# Nanobody mutations at a bacteriohemerythrin interface

The target is bacteriohemerythrin: MSGFDNPVPWVMIVILITIPYIHKKLTDRQFLSWNDDLSVGIEDIDHDHKRLINLINNLQTAVLYPAGESYERQALKDLIDYTVYHFDREEELMQKYDYPDFDAHQQTHKNMIEKVNNYVDRYESDSEEAIGELLKFLKIWLIKHIAGTDQEYSDHIKQKMAAE

The starting nanobody, numbered sequentially: QVQLVESGGGLVQPGGSLRLSCAASRSLSRFVEVGWYRQAPGKERESVASHELFFSPKYADSVKGRFTISRDNAKNTVYLQMNSLKPEDTAVYYCTTRAPQSSDLSWGQGTQVTVSS

Structure prediction before any mutation:
């Protein structure tokens, strides 16, 4: 084969061009984005959900681009702090407006908290995998919770607010 | 706002044990930190133990290995198990909690612990 007919140099060029593109695509998929389909129609709750997405992304950044163990640990503490704050706000609203499935919804919050506790216990015991598994769990859990169970209570609450 | 009520204090001999209890008026799951402080006569209040939600407890150097903070969510109660007590552990012990998104602690009224022969 002549130099231009040899496929090896051309295959190597294609590989070199596609690696950064694929890397960017895989990296971008590790981050959550807000979109308006996630809105539950309650301004304070939508604000909380946007903050939670941002805090999950901050922790993801700390894991991908380490700046020291104290930064990652603080990002985790900030996320936990806001999660507790947000669940308290949701539960207070559900109680205020007598949401009939409050106990079932509160149980989903308790179950999530228990899972987070188990991951943090492993993280504190120097498991290298714990923080990545926690992030994957949180991303999936948060989106399913917002798109599913939070829509159920927010419809009830909006109806009660309109009747006031 | 939370109300915290400590109990379990008293007079104990050196080397003895006490378990302090702190009953909370709200679910402990609503707090991101629980802790114990103490204040001996003529001294400033000092942290004895703290437990940030999900993380390992932290202790003052003077009590490490002798004191254990714990919680029972079903009873809404925080505990401080105090073993191998010394006269210098004599103080009023206060239970604390911290709400999420707050830098301020909530305080109980305190319970007296006296360690003397």
């Amino acid at each position: 084969m002549s130099g231009f007919d040899n496929p090896v140099p051309w295959v190597m060029i294609v590989i070199l061009i596609t690696i950064p593109y694929i890397h960017k695509k895989l990296t971008d998929r590790q981050f959550l984005s807000w979109n308006d389909d996630l809105s539950v129609g309650i301004e304070d709750i939508d604000h909380d959900h946007k903050r939670l997405i941002n805090l999950i992304n901050n922790l993801q950044t700390a894991v991908l681009y380490p700046a020291g163990e104290s930064y990652e640990r603080q990002a985790l503490k900030d996320l936990i702090d806001y999660t507790v704050y947000h669940f308290d706000r949701e539960e207070e609203l559900m109680q205020k407006y007598d949401y009939p499935d409050f106990d079932a919804h509160q149980q989903t919050h308790k179950n999530m908290i228990e899972k987070v506790n188990n991951y943090v216990d492993r993280y504190e015991s120097d498991s290298e995998e714990a923080i990545g598994e926690l992030l994957k769990f949180l991303k999936i859990w948060l989106i399913k919770h917002i798109a599913g169970t939070d829509q159920e209570y927010s419809d009830h609450i909006k109806q009660k607010m309109a009747a006031e | 706002q939370v109300q915290l009520v400590e109990s379990g204090g008293g007079l104990v001999q050196p080397g003895g044990s006490l378990r302090l209890s702190c009953a909370a008026s709200r679910s402990l799951s609503r707090f991101v930190e629980v802790g114990w402080y103490r204040q001996a006569p003529g001294k400033e209040r000092e942290s004895v133990a703290s437990h940030e939600l999900f993380f390992s407890p932290k202790y003052a150097d003077s009590v490490k290995g002798r004191f254990t903070i714990s919680r029972d969510n079903a009873k809404n109660t925080v505990y401080l198990q105090m073993n191998s007590l010394k006269p210098e552990d004599t103080a009023v012990y206060y239970c604390t909690t911290r709400a999420p998104q707050s830098s301020d602690l909530s305080w109980g009224q305190g319970t007296q612990v006296t360690v003397s022969s």

All structures and binding outcomes here are predicted, and none is measured.

## CDR2 and CDR3 against the target helices

The first design, F54I with R98K, is strongly disfavored by the calculation. The binder's Phe54 (CDR2) lies on a largely hydrophobic target patch of Ile80, Ile113, Val116, Asn117 and Val120, while its Arg98 (CDR3) forms a salt bridge with target Asp81. The mutant has no reliable docking, so the cause is unclear. The starting nanobody remains the parent sequence.

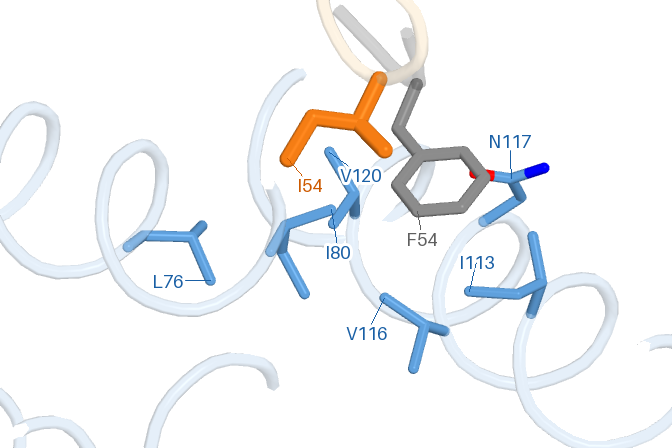
F54I near target Ile80, Ile113 and Val120, with the old side chain gray, the new orange and target residues blue. These views use one predicted model apiece and draw its polar contacts as dashes; only those that persist from model to model count as bonds in the text.

With S29P, K58T and P100L, predicted affinity falls sharply and the complex becomes uncertain. The binder's Ser29 (CDR1) only grazes target Val84, and its Lys58 (CDR2) sits near the like-charged target Lys77. Its Pro100 (CDR3) rests against target Asp81, Val84 and Tyr85, so losing that rigid ring may outweigh any relief of repulsion.

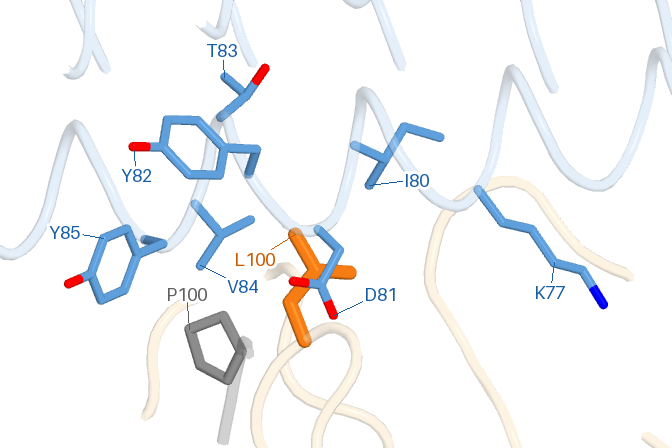
P100L, overlaid on the parent pose, near target Asp81, Val84 and Tyr85.

Combining S56R, P100R and Q101H is expected to hurt badly, and no dependable pose emerges. Besides Pro100, this design replaces two binder hydrogen-bonding residues: Ser56 (CDR2), which bonds to target Glu124, and Gln101 (CDR3), which bonds to target Asp81 and lies against Tyr82 and Tyr85.

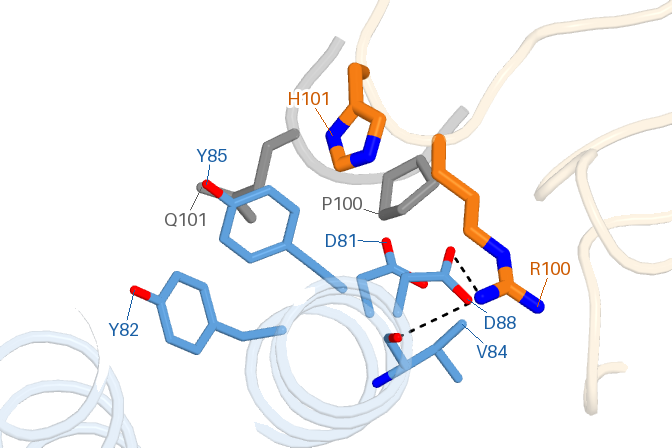
P100R and Q101H beside target Asp81, Tyr82 and Tyr85.

Computed binding goes far down with R30K, F54Y and R98N. In the parent, Arg30 (CDR1) leans on target Asp88. The binder's Tyr54 would bring a hydroxyl to the hydrophobic patch, and its Asn98 cannot form a salt bridge, but the docking is too uncertain to test either explanation.

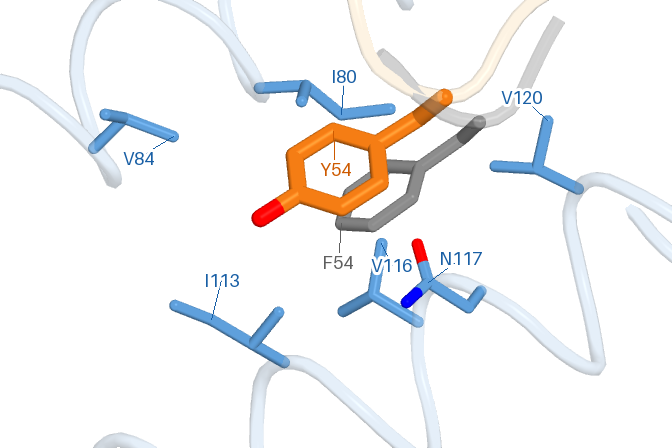
F54Y among target Ile80, Ile113, Val116 and Val120.

The pair K58Y and P100R is predicted to be very harmful, again leaving the nanobody without a clear placement. Removing the binder's charge near target Lys77 does not rescue a design that puts long, flexible arginine where proline fitted against target Val84 and Tyr85.

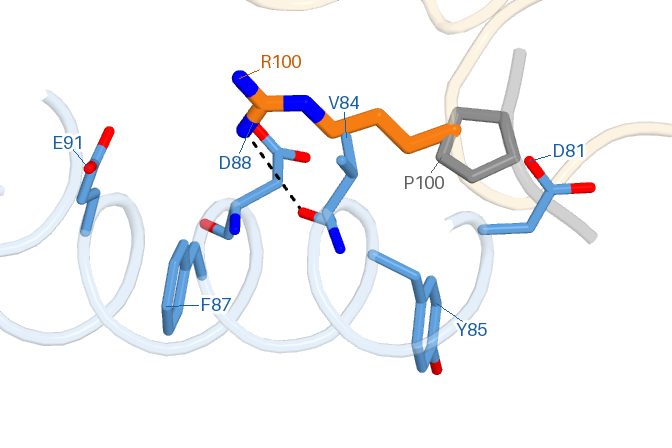
P100R near target Asp81, Val84 and Tyr85.

## CDR2 from Ile80 to Glu124

The calculation disfavors L53W with S56R. The binder's Leu53 (CDR2) only brushes target Ile80 and Val84, whereas Trp53 settles against target Ile113. Its Arg56 trades serine's hydrogen bonds to target Glu124 for a salt bridge. These contacts look reasonable and do not explain the decline.

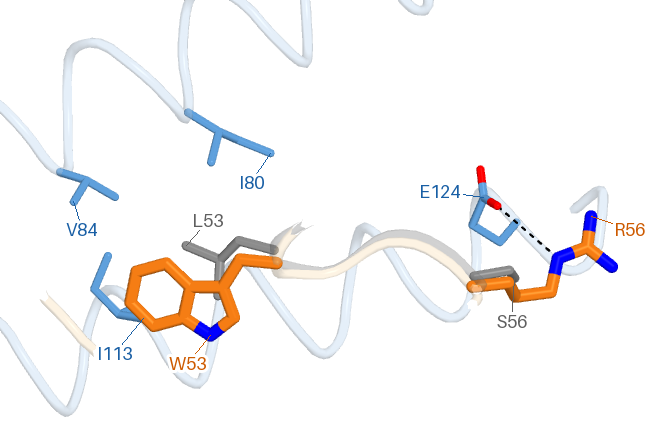
L53W and S56R with target Ile80, Val84, Ile113 and Glu124.

Predicted affinity drops steeply for L53F, F54I and Q101F, and no convincing complex forms. The design moves aromatic bulk from binder position 54 to 53. It also removes the Gln101 amide, and a phenyl ring cannot hydrogen-bond to target Asp81, which may contribute.

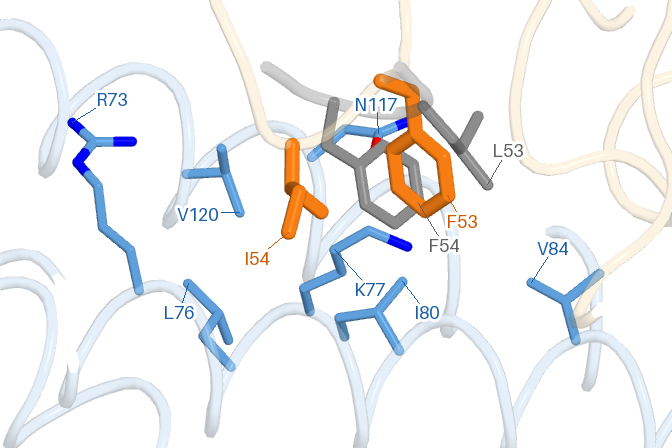
L53F and F54I near target Ile80, Val84 and Val120.

S29D with F54K is favored by the calculation. The binder's Asp29, like serine, scarcely reaches target Val84. Its Lys54 keeps only Asn117 and Val120 of the target patch, presumably through its aliphatic stem. The binder's Leu53 now rests on target Ile80, while its Arg30 stops leaning on target Asp88. An aromatic ring at 54 thus appears dispensable, though neither mutation can be credited alone. This design becomes the parent sequence.

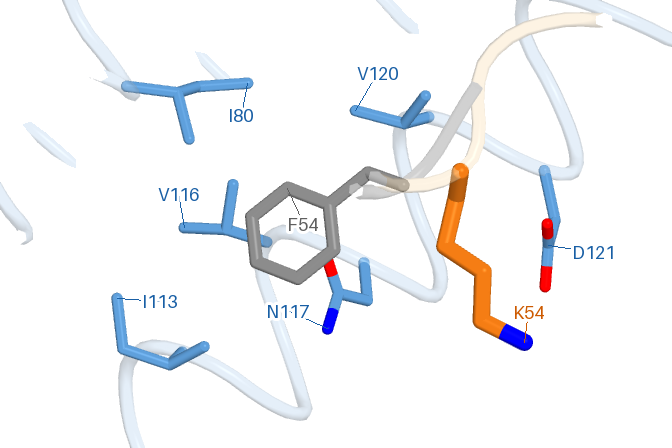
F54K beside target Ile80, Asn117, Val120 and Asp121.

## The Lys77 region and the acidic flanks

Introducing F55E and R98W sends computed binding far down, with no trustworthy pose. The binder's Phe55 (CDR2) spreads across target Arg73, Leu76, Lys77, Ile80, Val120 and Glu124. Glutamate would put a charge against the nonpolar members of that group, while tryptophan at 98 gives up the salt bridge to target Asp81.

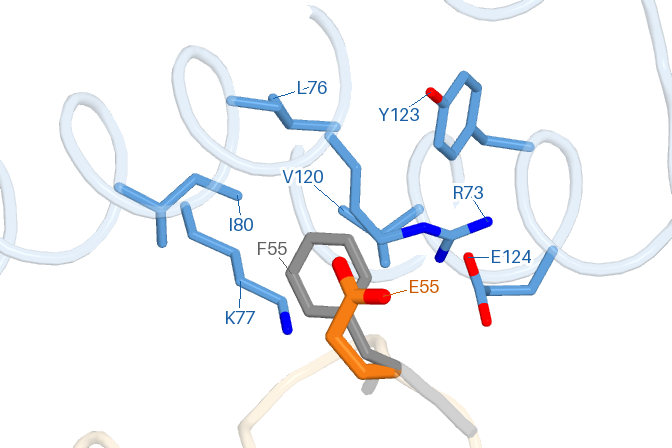
F55E, overlaid on the parent pose, near target Leu76, Lys77, Val120 and Glu124.

D29S, P100D and Q101T together are strongly disfavored, and the docking is unresolved. Serine restores the binder's original, peripheral residue at 29. The CDR3 mutations are likelier causes: the binder's Asp100 could repel target Asp81, and its Thr101 may be too short to reproduce glutamine's contacts.

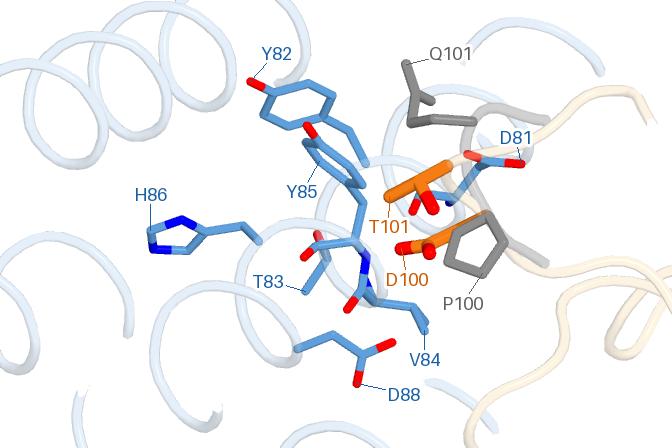
P100D and Q101T, overlaid on the parent pose, near target Asp81, Tyr82 and Tyr85.

Predicted affinity rises with R30K and S56R. The binder's Lys30 preserves the salt bridges that Arg30 makes in the current parent with target Asp88 and Glu91. Its Arg56 keeps the backbone hydrogen bond to target Glu124, lies against that residue and also bonds to its backbone. Both mutations appeared in earlier disfavored designs, so their accompanying changes probably matter. Both carry forward into the parent sequence.

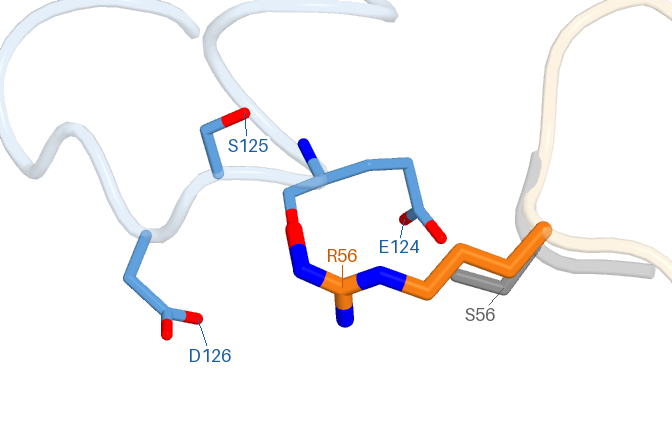
S56R beside target Glu124, Ser125 and Asp126.

The combination V32A, F55M and K58A is expected to hurt greatly. The binder's Val32 (CDR1) sits against target Asp81 and Val84, but alanine hardly reaches Asp81. Its Met55 merely skims target Val120, giving up phenylalanine's broad footprint, which in this parent includes target Tyr123. Its Ala58 has no lasting contact. Lost packing probably outweighs removing the charge near target Lys77.

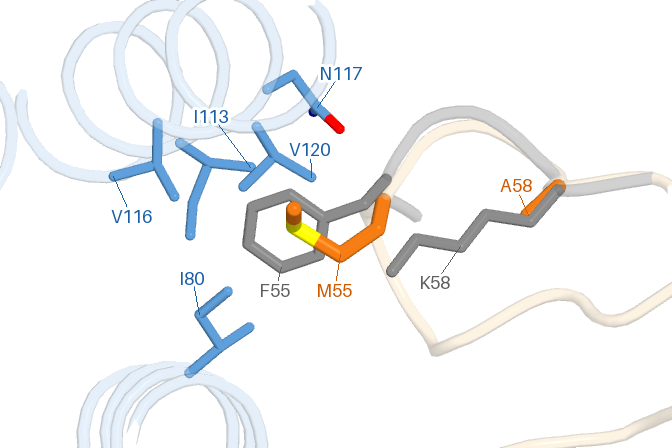
F55M and K58A near target Ile80, Ile113 and Val120, with the old binder overlaid on the new pose.

## Packing around Ile80, Val84 and Val120

For L53A with K58F, computed binding goes down sharply and the nanobody cannot be placed with confidence. Alanine is probably too small to keep the contact between the binder's Leu53 and target Ile80. Phenylalanine removes the like charge near target Lys77 but adds bulk, and the two effects are not separated.

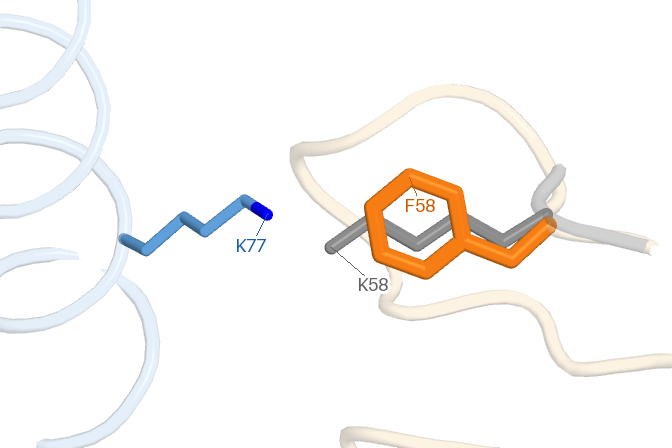
K58F, overlaid on the parent pose, beside target Lys77.

A design carrying V32I, F55K and P100L is predicted to be very harmful and yields no reliable complex. It enlarges two binder side chains that already fit against target Asp81 and Val84, possibly crowding them. It also substitutes a positive charge for the binder's Phe55 ring near target Arg73 and Lys77.

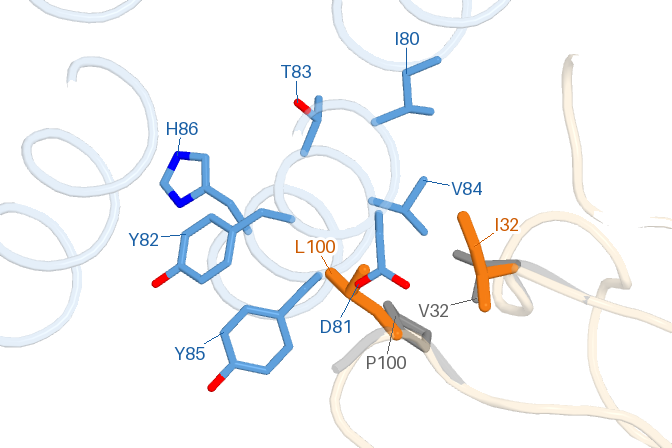
V32I and P100L, overlaid on the parent pose, near target Asp81, Val84 and Tyr85.

E52Y with F55Q lowers predicted affinity substantially. The binder's Tyr52 (CDR2) exchanges glutamate's salt bridge to target Lys77 for contact with Lys77 and Ile80 and a hydrogen bond to Asp81. Its Gln55 bonds to target Asn117 and touches Val120, leaving most of phenylalanine's site. The nanobody shifts, losing the salt bridges from its Lys30 and bringing its Arg98 near target Lys77. The new contacts apparently do not compensate.

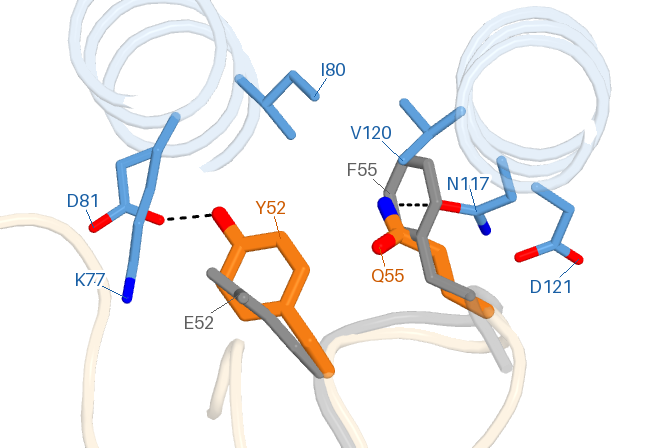
E52Y and F55Q near target Lys77, Asp81 and Asn117, with the old binder overlaid on the new pose.

K54V, R56S and S103P are together predicted to be helpful. The binder's Val54 adds target Ile80 and Val116 to lysine's contacts, plausibly because a compact nonpolar group suits this patch. Its Ser56 recovers the original hydrogen bonds to target Glu124, while position 103 (CDR3) makes no persistent contact as serine or proline. The binder's Leu53 moves from target Ile80 to Ile113, and its Phe55 leaves target Ile80 and Tyr123. No mutation is isolated, and all three are kept.

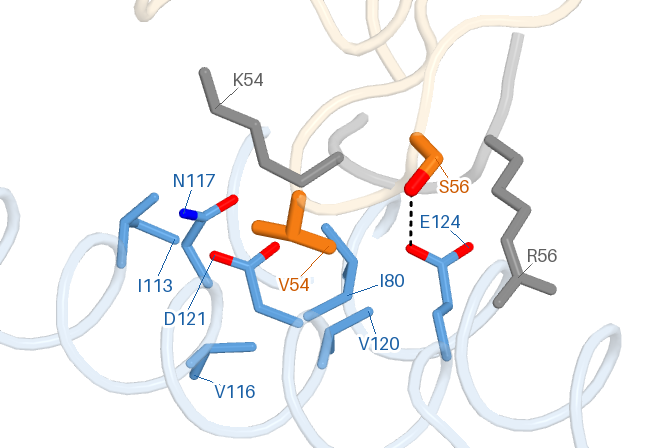
K54V and R56S with target Ile80, Val116, Val120 and Glu124.

## The interface as a whole

This last design is the best overall, with a confidently modelled interface and predicted binding far above the start. It carries S29D, R30K, F54V and S103P: QVQLVESGGGLVQPGGSLRLSCAASRSLDKFVEVGWYRQAPGKERESVASHELVFSPKYADSVKGRFTISRDNAKNTVYLQMNSLKPEDTAVYYCTTRAPQSPDLSWGQGTQVTVSS

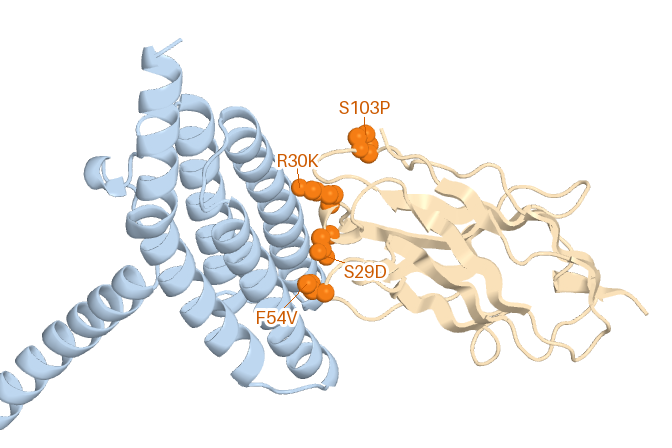
The final complex, with the target pale blue, the binder pale orange and side chains that differ from the start as orange spheres.

The predictions favor nonpolar CDR2 side chains on the target's hydrophobic surface: Leu53 against Ile113, Val54 against Ile80, Val116 and Val120, and aromatic Phe55 across Leu76, Lys77 and Val120. Position 54 tolerates varied chemistry, although both designs with isoleucine and the one with tyrosine fare poorly. The binder's Val32, Pro100 and Gln101 cover the target's Asp81–Tyr85 stretch, pairing compact side chains with an amide that hydrogen-bonds to Asp81.

Around these, the predictions favor complementary polar groups: binder Glu52 opposite target Lys77, basic binder residues at 26 and 30 near target Asp88 (with 30 also reaching Glu91), and a hydrogen-bond donor at binder position 56 for target Glu124.

The changes to avoid are replacements of the binder's Phe55, Pro100 and Gln101, and resizing of its Val32. Replacing its Arg98 or Lys58 also accompanies large predicted losses, even though Arg98's salt bridge is not evident in the final model and Lys58 lies near the like-charged target Arg73. Because every design combines mutations, these position-by-position preferences remain inferences.